# Designing a nanobody against holo-[acyl-carrier-protein] synthase

The target is bacterial holo-[acyl-carrier-protein] synthase: MIIGIGNDIFEVTRMKRELERDGESLKRQLFTPREIVYCESKRYPERHFAARFAAKEALLKALSTGLTTEMSWHEVEIQNKQNGQPFFMLSGKILETANRLGANKLFLSLSHTEEWASANVILES

The starting nanobody, numbered sequentially along its chain: QVQLVETGGGLVQAGGSLRLSCAASGNISNIVRMGWFRQAPGKQRELVAAISSDGSTDYADSVKGRFTISRDNTKGSVYLQMNSLKPEDTAVYYCAALVPEAGSAARYYWGRGTQVTVSS

Folding the sequences together gives this model.
């Protein structure tokens, strides 16, 4: 049973600008160390950062919540299977929220171009 | 599919110790994280401890220093050593495993739970 859906689109050039302006502080706020290592290993890191941020926003929309003061962006981590397919690893209050809603299966699909990153999330019981 | 079976629960006096075990069976090579959650009557299920395939661990603040999570890398088993138990640790303890799956998905699998009761 589908219990939530979320979508987000994020401009890659905006991500690049924000990270260049105050990159280390903002980067560490939004992304885990593992995510940073992954994205920086890519030819165009800003595209992968933008996609991960879009994924985190899409997840919050699917959960019908915003980022509350009890939550951290690090509670949502995007990792990749060996075949490159992304998936969520949740922790903290965000995982607790997903459990309360009965979201046992999380779908994540990412795409990006030079200009845009997109994420789609489906939550299923 | 992954099946999880918890053992080691029971009744123990405050200050005592218990060791919970969780045996995973099925397609266990794809498990990327295992952990323990607990649910006391009338409360929400909360994370107690988790361990990822890279060895990193998470603990709830309420159990830090008293509980230790460990895993057998070859068997897909996870253990929770619970020391200095308090009455507020009384709950059903659930084993959980996170498995990436086909179709752009990842799924949490849950055990049936094991009761831990800490008496004064």
């Amino acid at each position: 049973m589908i219990i939530g859906i979320g979508n987000d689109i994020f401009e890659v050039t905006r991500m690049k600008r924000e990270l260049e302006r105050d990159g280390e502080s903002l980067k560490r706020q939004l992304f885990t160390p593992r995510e940073i290592v992954y994205c920086e290993s890519k030819r165009y890191p800003e595209r992968h950062f933008a996609a991960r941020f879009a994924a985190k926003e899409a997840l919050l929309k699917a959960l019908s919540t915003g980022l509350t003061t009890e939550m951290s962006w690090h509670e949502v981590e995007i990792q990749n299977k060996q075949n490159g397919q992304p998936f969520f690893m949740l922790s903290g209050k965000i995982l607790e929220t997903a459990n309360r809603l009965g979201a046992n299966k999380l779908f994540l699909s990412l795409s990006h171009t030079e200009e845009w990153a997109s994420a789609n999330v489906i939550l299923e019981s | 599919q992954v099946q999880l079976v918890e053992t080691g629960g029971g009744l123990v006096q405050a200050g005592g110790s218990l060791r919970l075990s969780c045996a995973a069976s099925g397609n266990i090579s794809n498990i990327v994280r295992m952990g323990w959650f607990r649910q006391a009557p009338g409360k929400q299920r909360e994370l107690v401890a988790a361990i990822s395939s890279d060895g990193s661990t998470d603990y709830a603040d309420s159990v830090k220093g008293r509980f230790t999570i460990s895993r057998d890398n070859t068997k897909g088993s996870v253990y929770l050593q619970m020391n200095s138990l308090k009455p507020e640790d009384t709950a059903v303890y659930y084993c959980a495993a996170l498995v990436p799956e086909a179709g752009s998905a990842a799924r949490y699998y849950w055990g049936r739970g094991t009761q831990v009761t800490v008496s004064s």

All structures and binding outcomes here are computer predictions, not measurements.

## Candidate 1

Problem: What do D54W, L98F and P100Y do to the starting nanobody?

Solution: The candidate ranks far worse and is dropped. Originally, Asp54 in CDR2 forms a salt bridge with target Arg34, while in CDR3, Leu98 rests on target Met89 and Pro100 on target Lys81 and Phe87. With three aromatics, the nanobody cannot be placed reliably. Lost charge pairing or added bulk could be responsible.

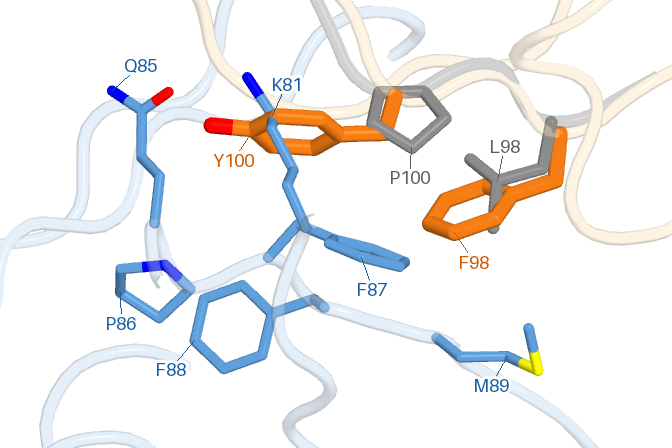
P100Y and L98F, overlaid on the earlier pose near target Lys81, Phe87 and Met89, with old side chains gray, new ones orange and target residues blue. The close-ups each come from a single predicted structure, whose polar contacts are dashed; some don't hold up in repeat predictions, and the text doesn't count them.

## Candidate 2

Problem: How does E101L in CDR3 fare?

Solution: It is predicted to weaken binding greatly. Binder Glu101 makes a salt bridge with target Lys105 and a backbone hydrogen bond to target Lys81. Leucine cannot pair with a charge, and no dependable pose remains, so the starting design may rely on that bridge.

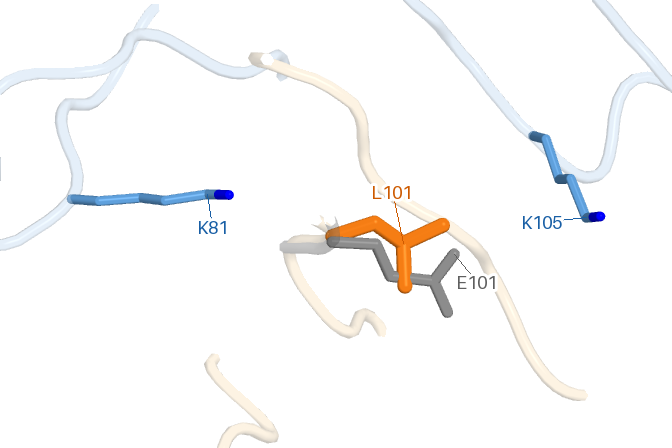
E101L beside target Lys81 and Lys105.

## Candidate 3

Problem: What follows from combining G103L and Y108L?

Solution: The pair is computed to be strongly unfavorable. Binder Gly103 only grazes target Gln85 and Phe107, whereas binder Tyr108 lies against target Leu95 and Leu106 and pairs backbones with Asn104. The candidate's placement is uncertain, perhaps through lost loop flexibility or lost ring packing.

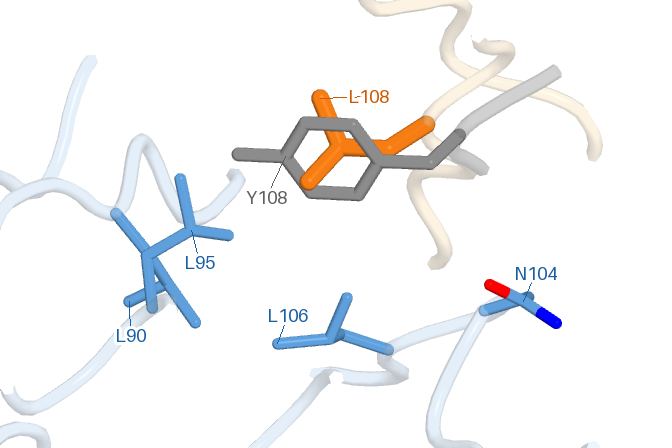
Y108L among target Leu90, Leu95, Asn104 and Leu106.

## Candidate 4

Problem: What is the effect of L98Y?

Solution: It ranks far better and becomes the best design so far. Like leucine, binder Tyr98 touches target Met89, but it also hydrogen-bonds to the backbone of target Phe88. A hydroxyl held out on a rigid ring probably anchors CDR3 to this strand. Other contacts shift, including the loss of binder Glu101's bridge to target Lys105.

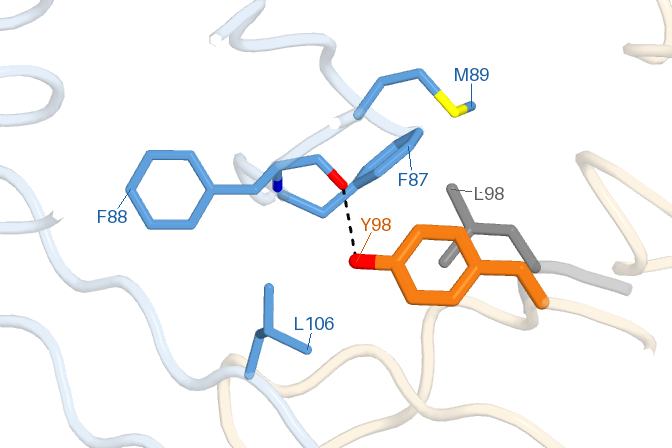
L98Y with target Phe87, Phe88, Met89 and Leu106.

## Candidate 5

Problem: With Tyr98 carried forward, how do S104V and R107G perform?

Solution: They are predicted to weaken binding sharply. Binder Ser104 shares a backbone hydrogen bond with target Leu108, and binder Arg107 leans on target Lys105. No convincing complex emerges afterward. Branched valine or flexible glycine might disturb the loop's alignment with the target strand.

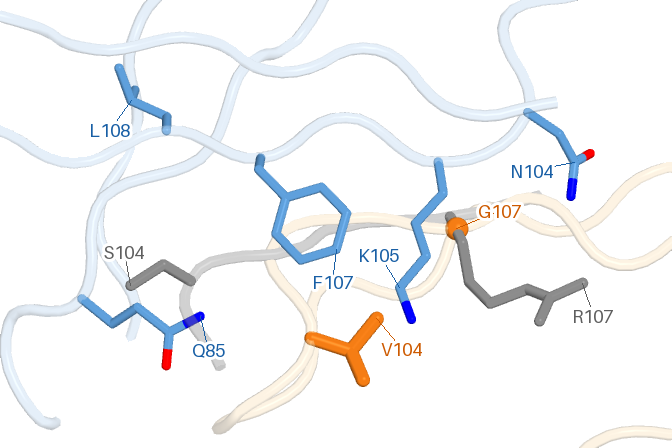
S104V and R107G, overlaid on the earlier pose near target Lys105, Phe107 and Leu108.

## Candidate 6

Problem: What happens with D54A, G103R and Y108S?

Solution: This combination ranks far worse, leaving no trustworthy pose. The binder gives up the charge that pairs with target Arg34, gains a long side chain where glycine skims target Phe107, and loses the ring lying on target Asn104. Any of these could contribute.

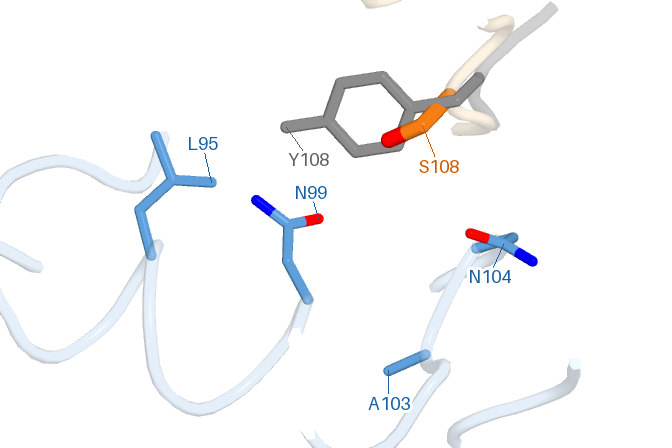
Y108S near target Leu95, Asn99 and Asn104.

## Candidate 7

Problem: How does D58G in CDR2 compare?

Solution: It is computed to be about neutral and is not kept. Binder Asp58 only brushes target Ser91 and Gly92, and glycine makes no lasting contact. The side chain seems to contribute little in this design.

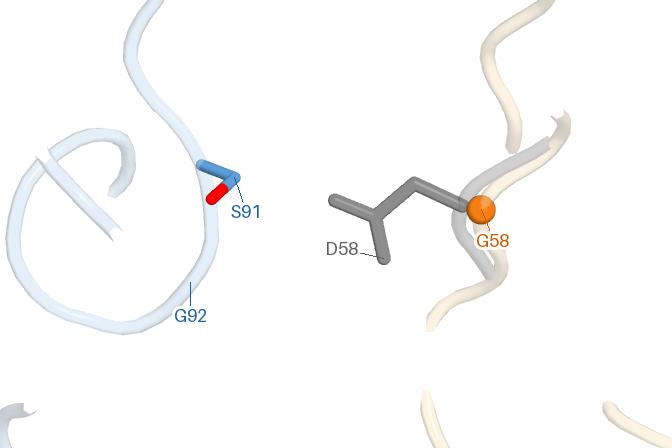
D58G beside target Ser91 and Gly92.

## Candidate 8

Problem: What does S104P do?

Solution: The ranking hardly moves, so serine stays. Binder Pro104 preserves the backbone hydrogen bond with target Leu108 and adds packing against target Phe107. Proline has no backbone NH, which suggests that this position bonds through its carbonyl.

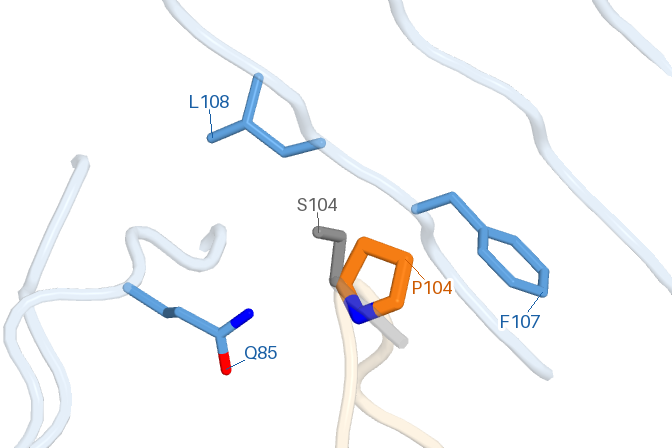
S104P with target Gln85, Phe107 and Leu108.

## Candidate 9

Problem: How do D54S and Y98R fare together?

Solution: They are computed to be highly unfavorable, and the binding geometry is unresolved. Serine cannot reproduce the salt bridge to target Arg34. Arginine replaces the ring beside target Phe88 and Met89 with a flexible, charged chain, plausibly a poor match for that nonpolar patch, though the two effects cannot be separated.

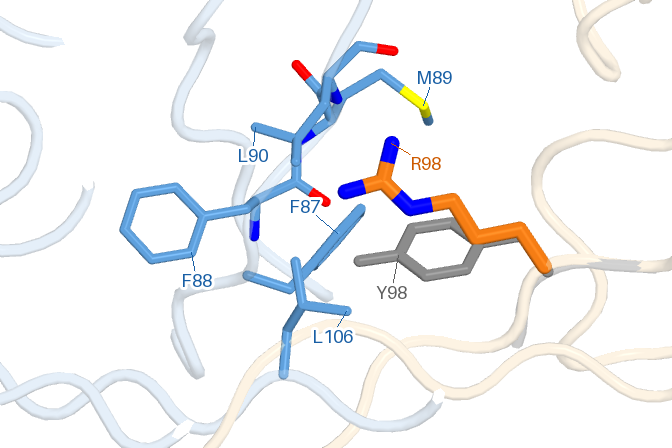
Y98R, overlaid on the earlier pose near target Phe88, Met89 and Leu90.

## Candidate 10

Problem: What comes of P100L with Y108F?

Solution: The pair is predicted to strengthen binding, and both join Tyr98 in the best design so far. Binder Leu100 keeps proline's contacts with target Lys81 and Phe87. Binder Phe108 retains backbone pairing with target Asn104, loses another hydrogen bond to it, and gains packing against target Leu95 and Leu106.

Binder Phe37 also regains target Leu95, and binder Glu101 its bridge to target Lys105. A better hydrophobic fit is plausible, but neither substitution can take sole credit.

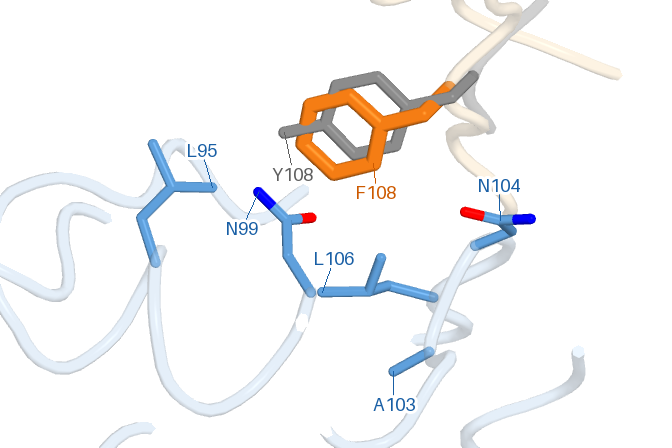
Y108F among target Leu95, Asn104 and Leu106.

## Candidate 11

Problem: Where do E101R, R107Q and F108M leave the design?

Solution: It ranks worse. Binder Arg101 keeps the backbone bond to target Lys81 but forfeits the bridge to target Lys105, which binder Gln107 still touches as arginine did. Binder Met108 holds target Asn104 but loses Leu95 and Leu106. The lost packing or the charge reversal may explain the decline.

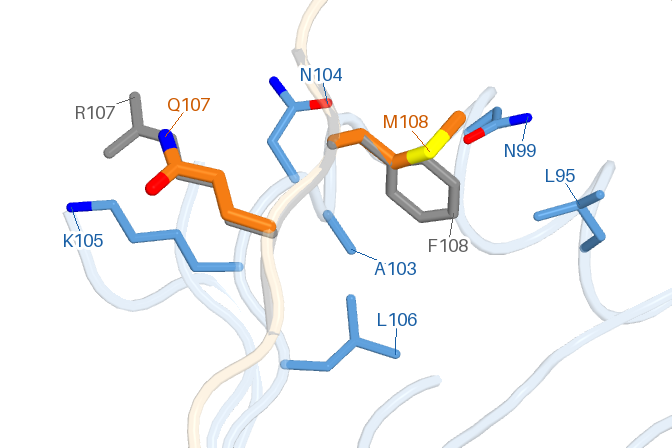
F108M and R107Q near target Leu95, Asn104, Lys105 and Leu106.

## Candidate 12

Problem: What does Y98G change?

Solution: Binding is predicted to weaken greatly. Binder Tyr98 lies against target Phe88 and Met89 and bonds to the Phe88 backbone, while glycine scarcely reaches Met89. Binder Phe108 picks up contacts with target Met89 and Leu90, apparently too little to replace the tyrosine.

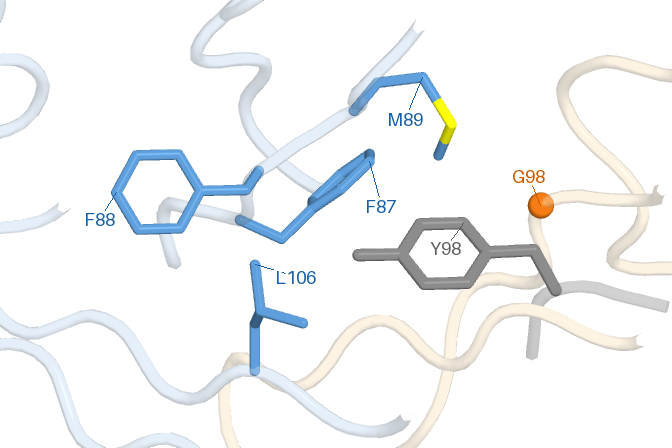
Y98G with target Phe87, Phe88 and Met89.

## Candidate 13

Problem: What is the result of R33Q, E101L and A106S?

Solution: The trio is computed to be favorable and gives the new best design so far. In CDR1, Gln33 keeps arginine's contact with target Met89 and its hydrogen bond to the target Leu90 backbone. Binder Leu101 and Ser106 retain backbone bonds to target Lys81 and Leu106 respectively, although the bridge to target Lys105 disappears.

These local contacts do not explain the gain. New framework contacts may help: binder Arg45 with target Arg100, and binder Leu47 with target Gly92. E101L alone was very costly in the starting design, so its effect appears to depend on context.

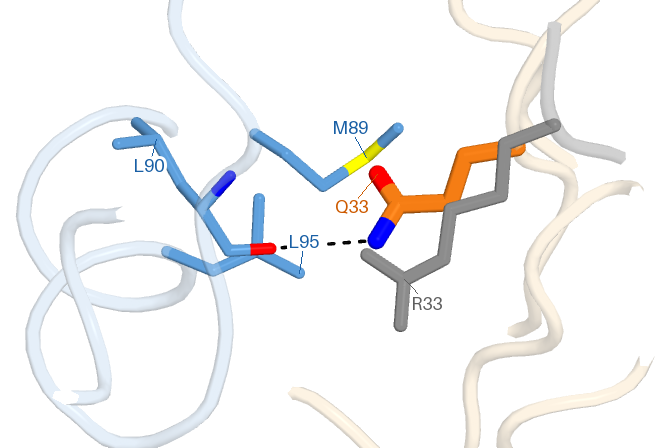
R33Q beside target Met89, Leu90 and Leu95.

## Candidate 14

Problem: How does R107E affect the ranking?

Solution: It stays about level, and arginine is retained. Either binder side chain rests against target Lys105. Glutamate offers an opposite charge but forms no salt bridge, suggesting that this contact is mostly packing.

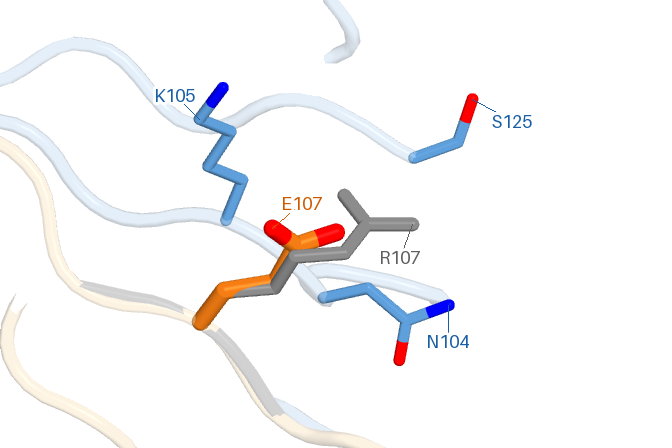
R107E near target Asn104, Lys105 and Ser125.

## Candidate 15

Problem: What happens with A105W?

Solution: Predicted binding is essentially unchanged, so alanine remains. Binder Ala105 touches target Phe107, while tryptophan also spreads over target Lys105, Leu106, Ile122 and Glu124. There appears to be room for a large ring, but the extra contact brings no clear benefit.

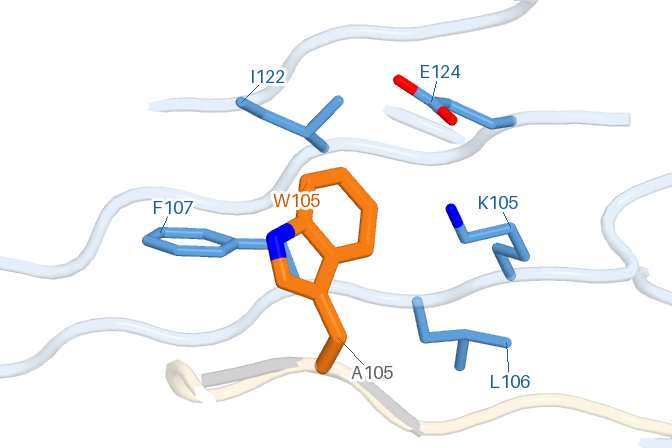
A105W with target Lys105, Phe107, Ile122 and Glu124.

## Candidate 16

Problem: How do Y98F and L101F perform?

Solution: The candidate ranks far worse. Binder Phe101 keeps the backbone bond to target Lys81. Binder Phe98, lacking a hydroxyl, loses the hydrogen bond to target Phe88 and only skims that residue and target Leu106. The missing hydroxyl is the likelier cause, though it is not tested alone.

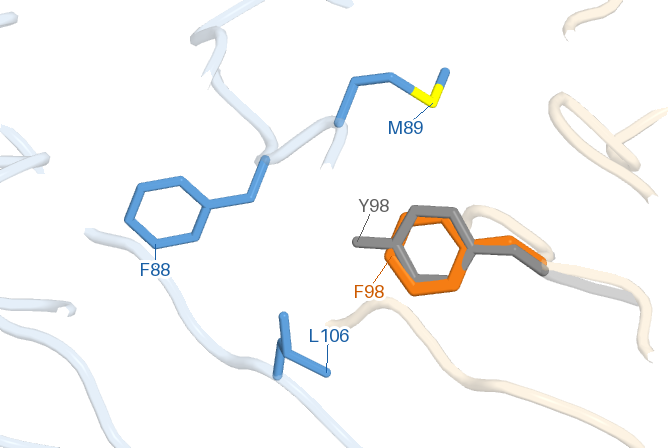
Y98F beside target Phe88, Met89 and Leu106.

## Candidate 17

Problem: What is the effect of G103M?

Solution: It is computed to be unfavorable. The backbone of binder Gly103 hydrogen-bonds to target Lys81 and Gln85, whereas methionine holds no stable contact. Glycine probably permits a loop shape that larger residues adopt less easily.

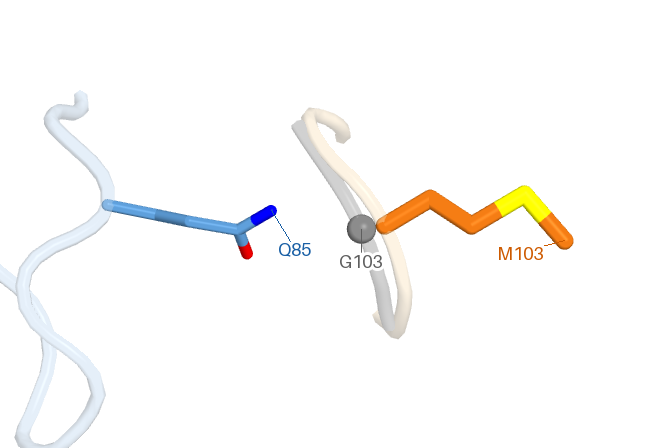
G103M near target Gln85.

## Candidate 18

Problem: What do A102L, S104L and F108Y do together?

Solution: They are predicted to weaken binding and are set aside. Binder Leu102 loses alanine's faint contact with target Lys81, and binder Leu104 keeps the backbone bond to target Leu108. Binder Tyr108 meets target Leu95, Asn104 and Leu106 just as phenylalanine does. Such similar contacts leave the decline unexplained.

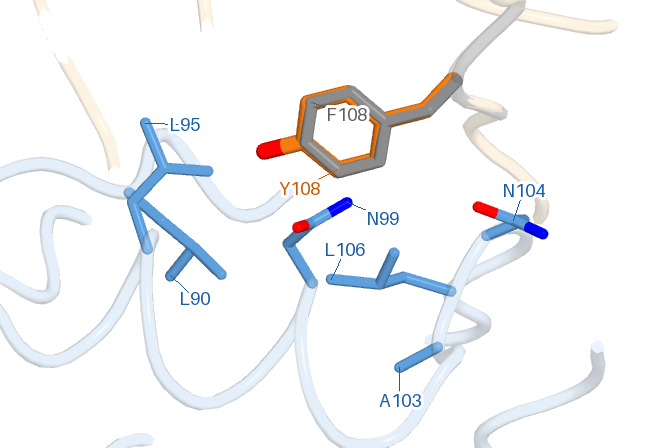
F108Y among target Leu95, Asn104 and Leu106.

## The final design and what the target favors

The best design overall is candidate 13, which carries R33Q, L98Y, P100L, E101L, A106S and Y108F and ranks far better than the start.

Its sequence: QVQLVETGGGLVQAGGSLRLSCAASGNISNIVQMGWFRQAPGKQRELVAAISSDGSTDYADSVKGRFTISRDNTKGSVYLQMNSLKPEDTAVYYCAAYVLLAGSASRFYWGRGTQVTVSS

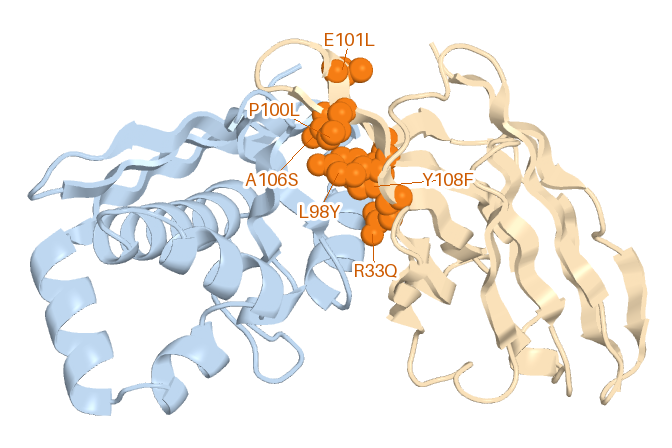
The whole final complex, with the target pale blue, the binder pale orange and side chains that differ from the start as orange spheres.

The predictions most clearly favor tyrosine at binder position 98, where the ring packs against target Phe88 and the hydroxyl reaches its backbone. Every candidate that replaces this tyrosine ranks far worse.

They also favor a CDR3 that runs along a target strand, with binder positions 104, 106 and 108 pairing backbones with target Leu108, Leu106 and Asn104. Glycine is preferred at binder position 103. Nonpolar packing comes from binder Phe108 on target Leu95 and Leu106 and from binder Leu100 on target Lys81 and Phe87, two substitutions supported only as a pair.

Outside CDR3, the modelled interface uses binder Gln33 against target Met89 and Leu90, and framework Phe37, Leu47 and Trp110 against the target helix bearing Leu95 and Asn99. Keeping binder Asp54 opposite target Arg34 seems prudent, although it is never changed alone.

The predictions argue against losing the hydroxyl at binder position 98, adding bulk at 103 and, less certainly, removing the ring at 108. They tolerate D58G, S104P, A105W and R107E without rewarding them, so more contact or a complementary charge does not by itself improve predicted binding.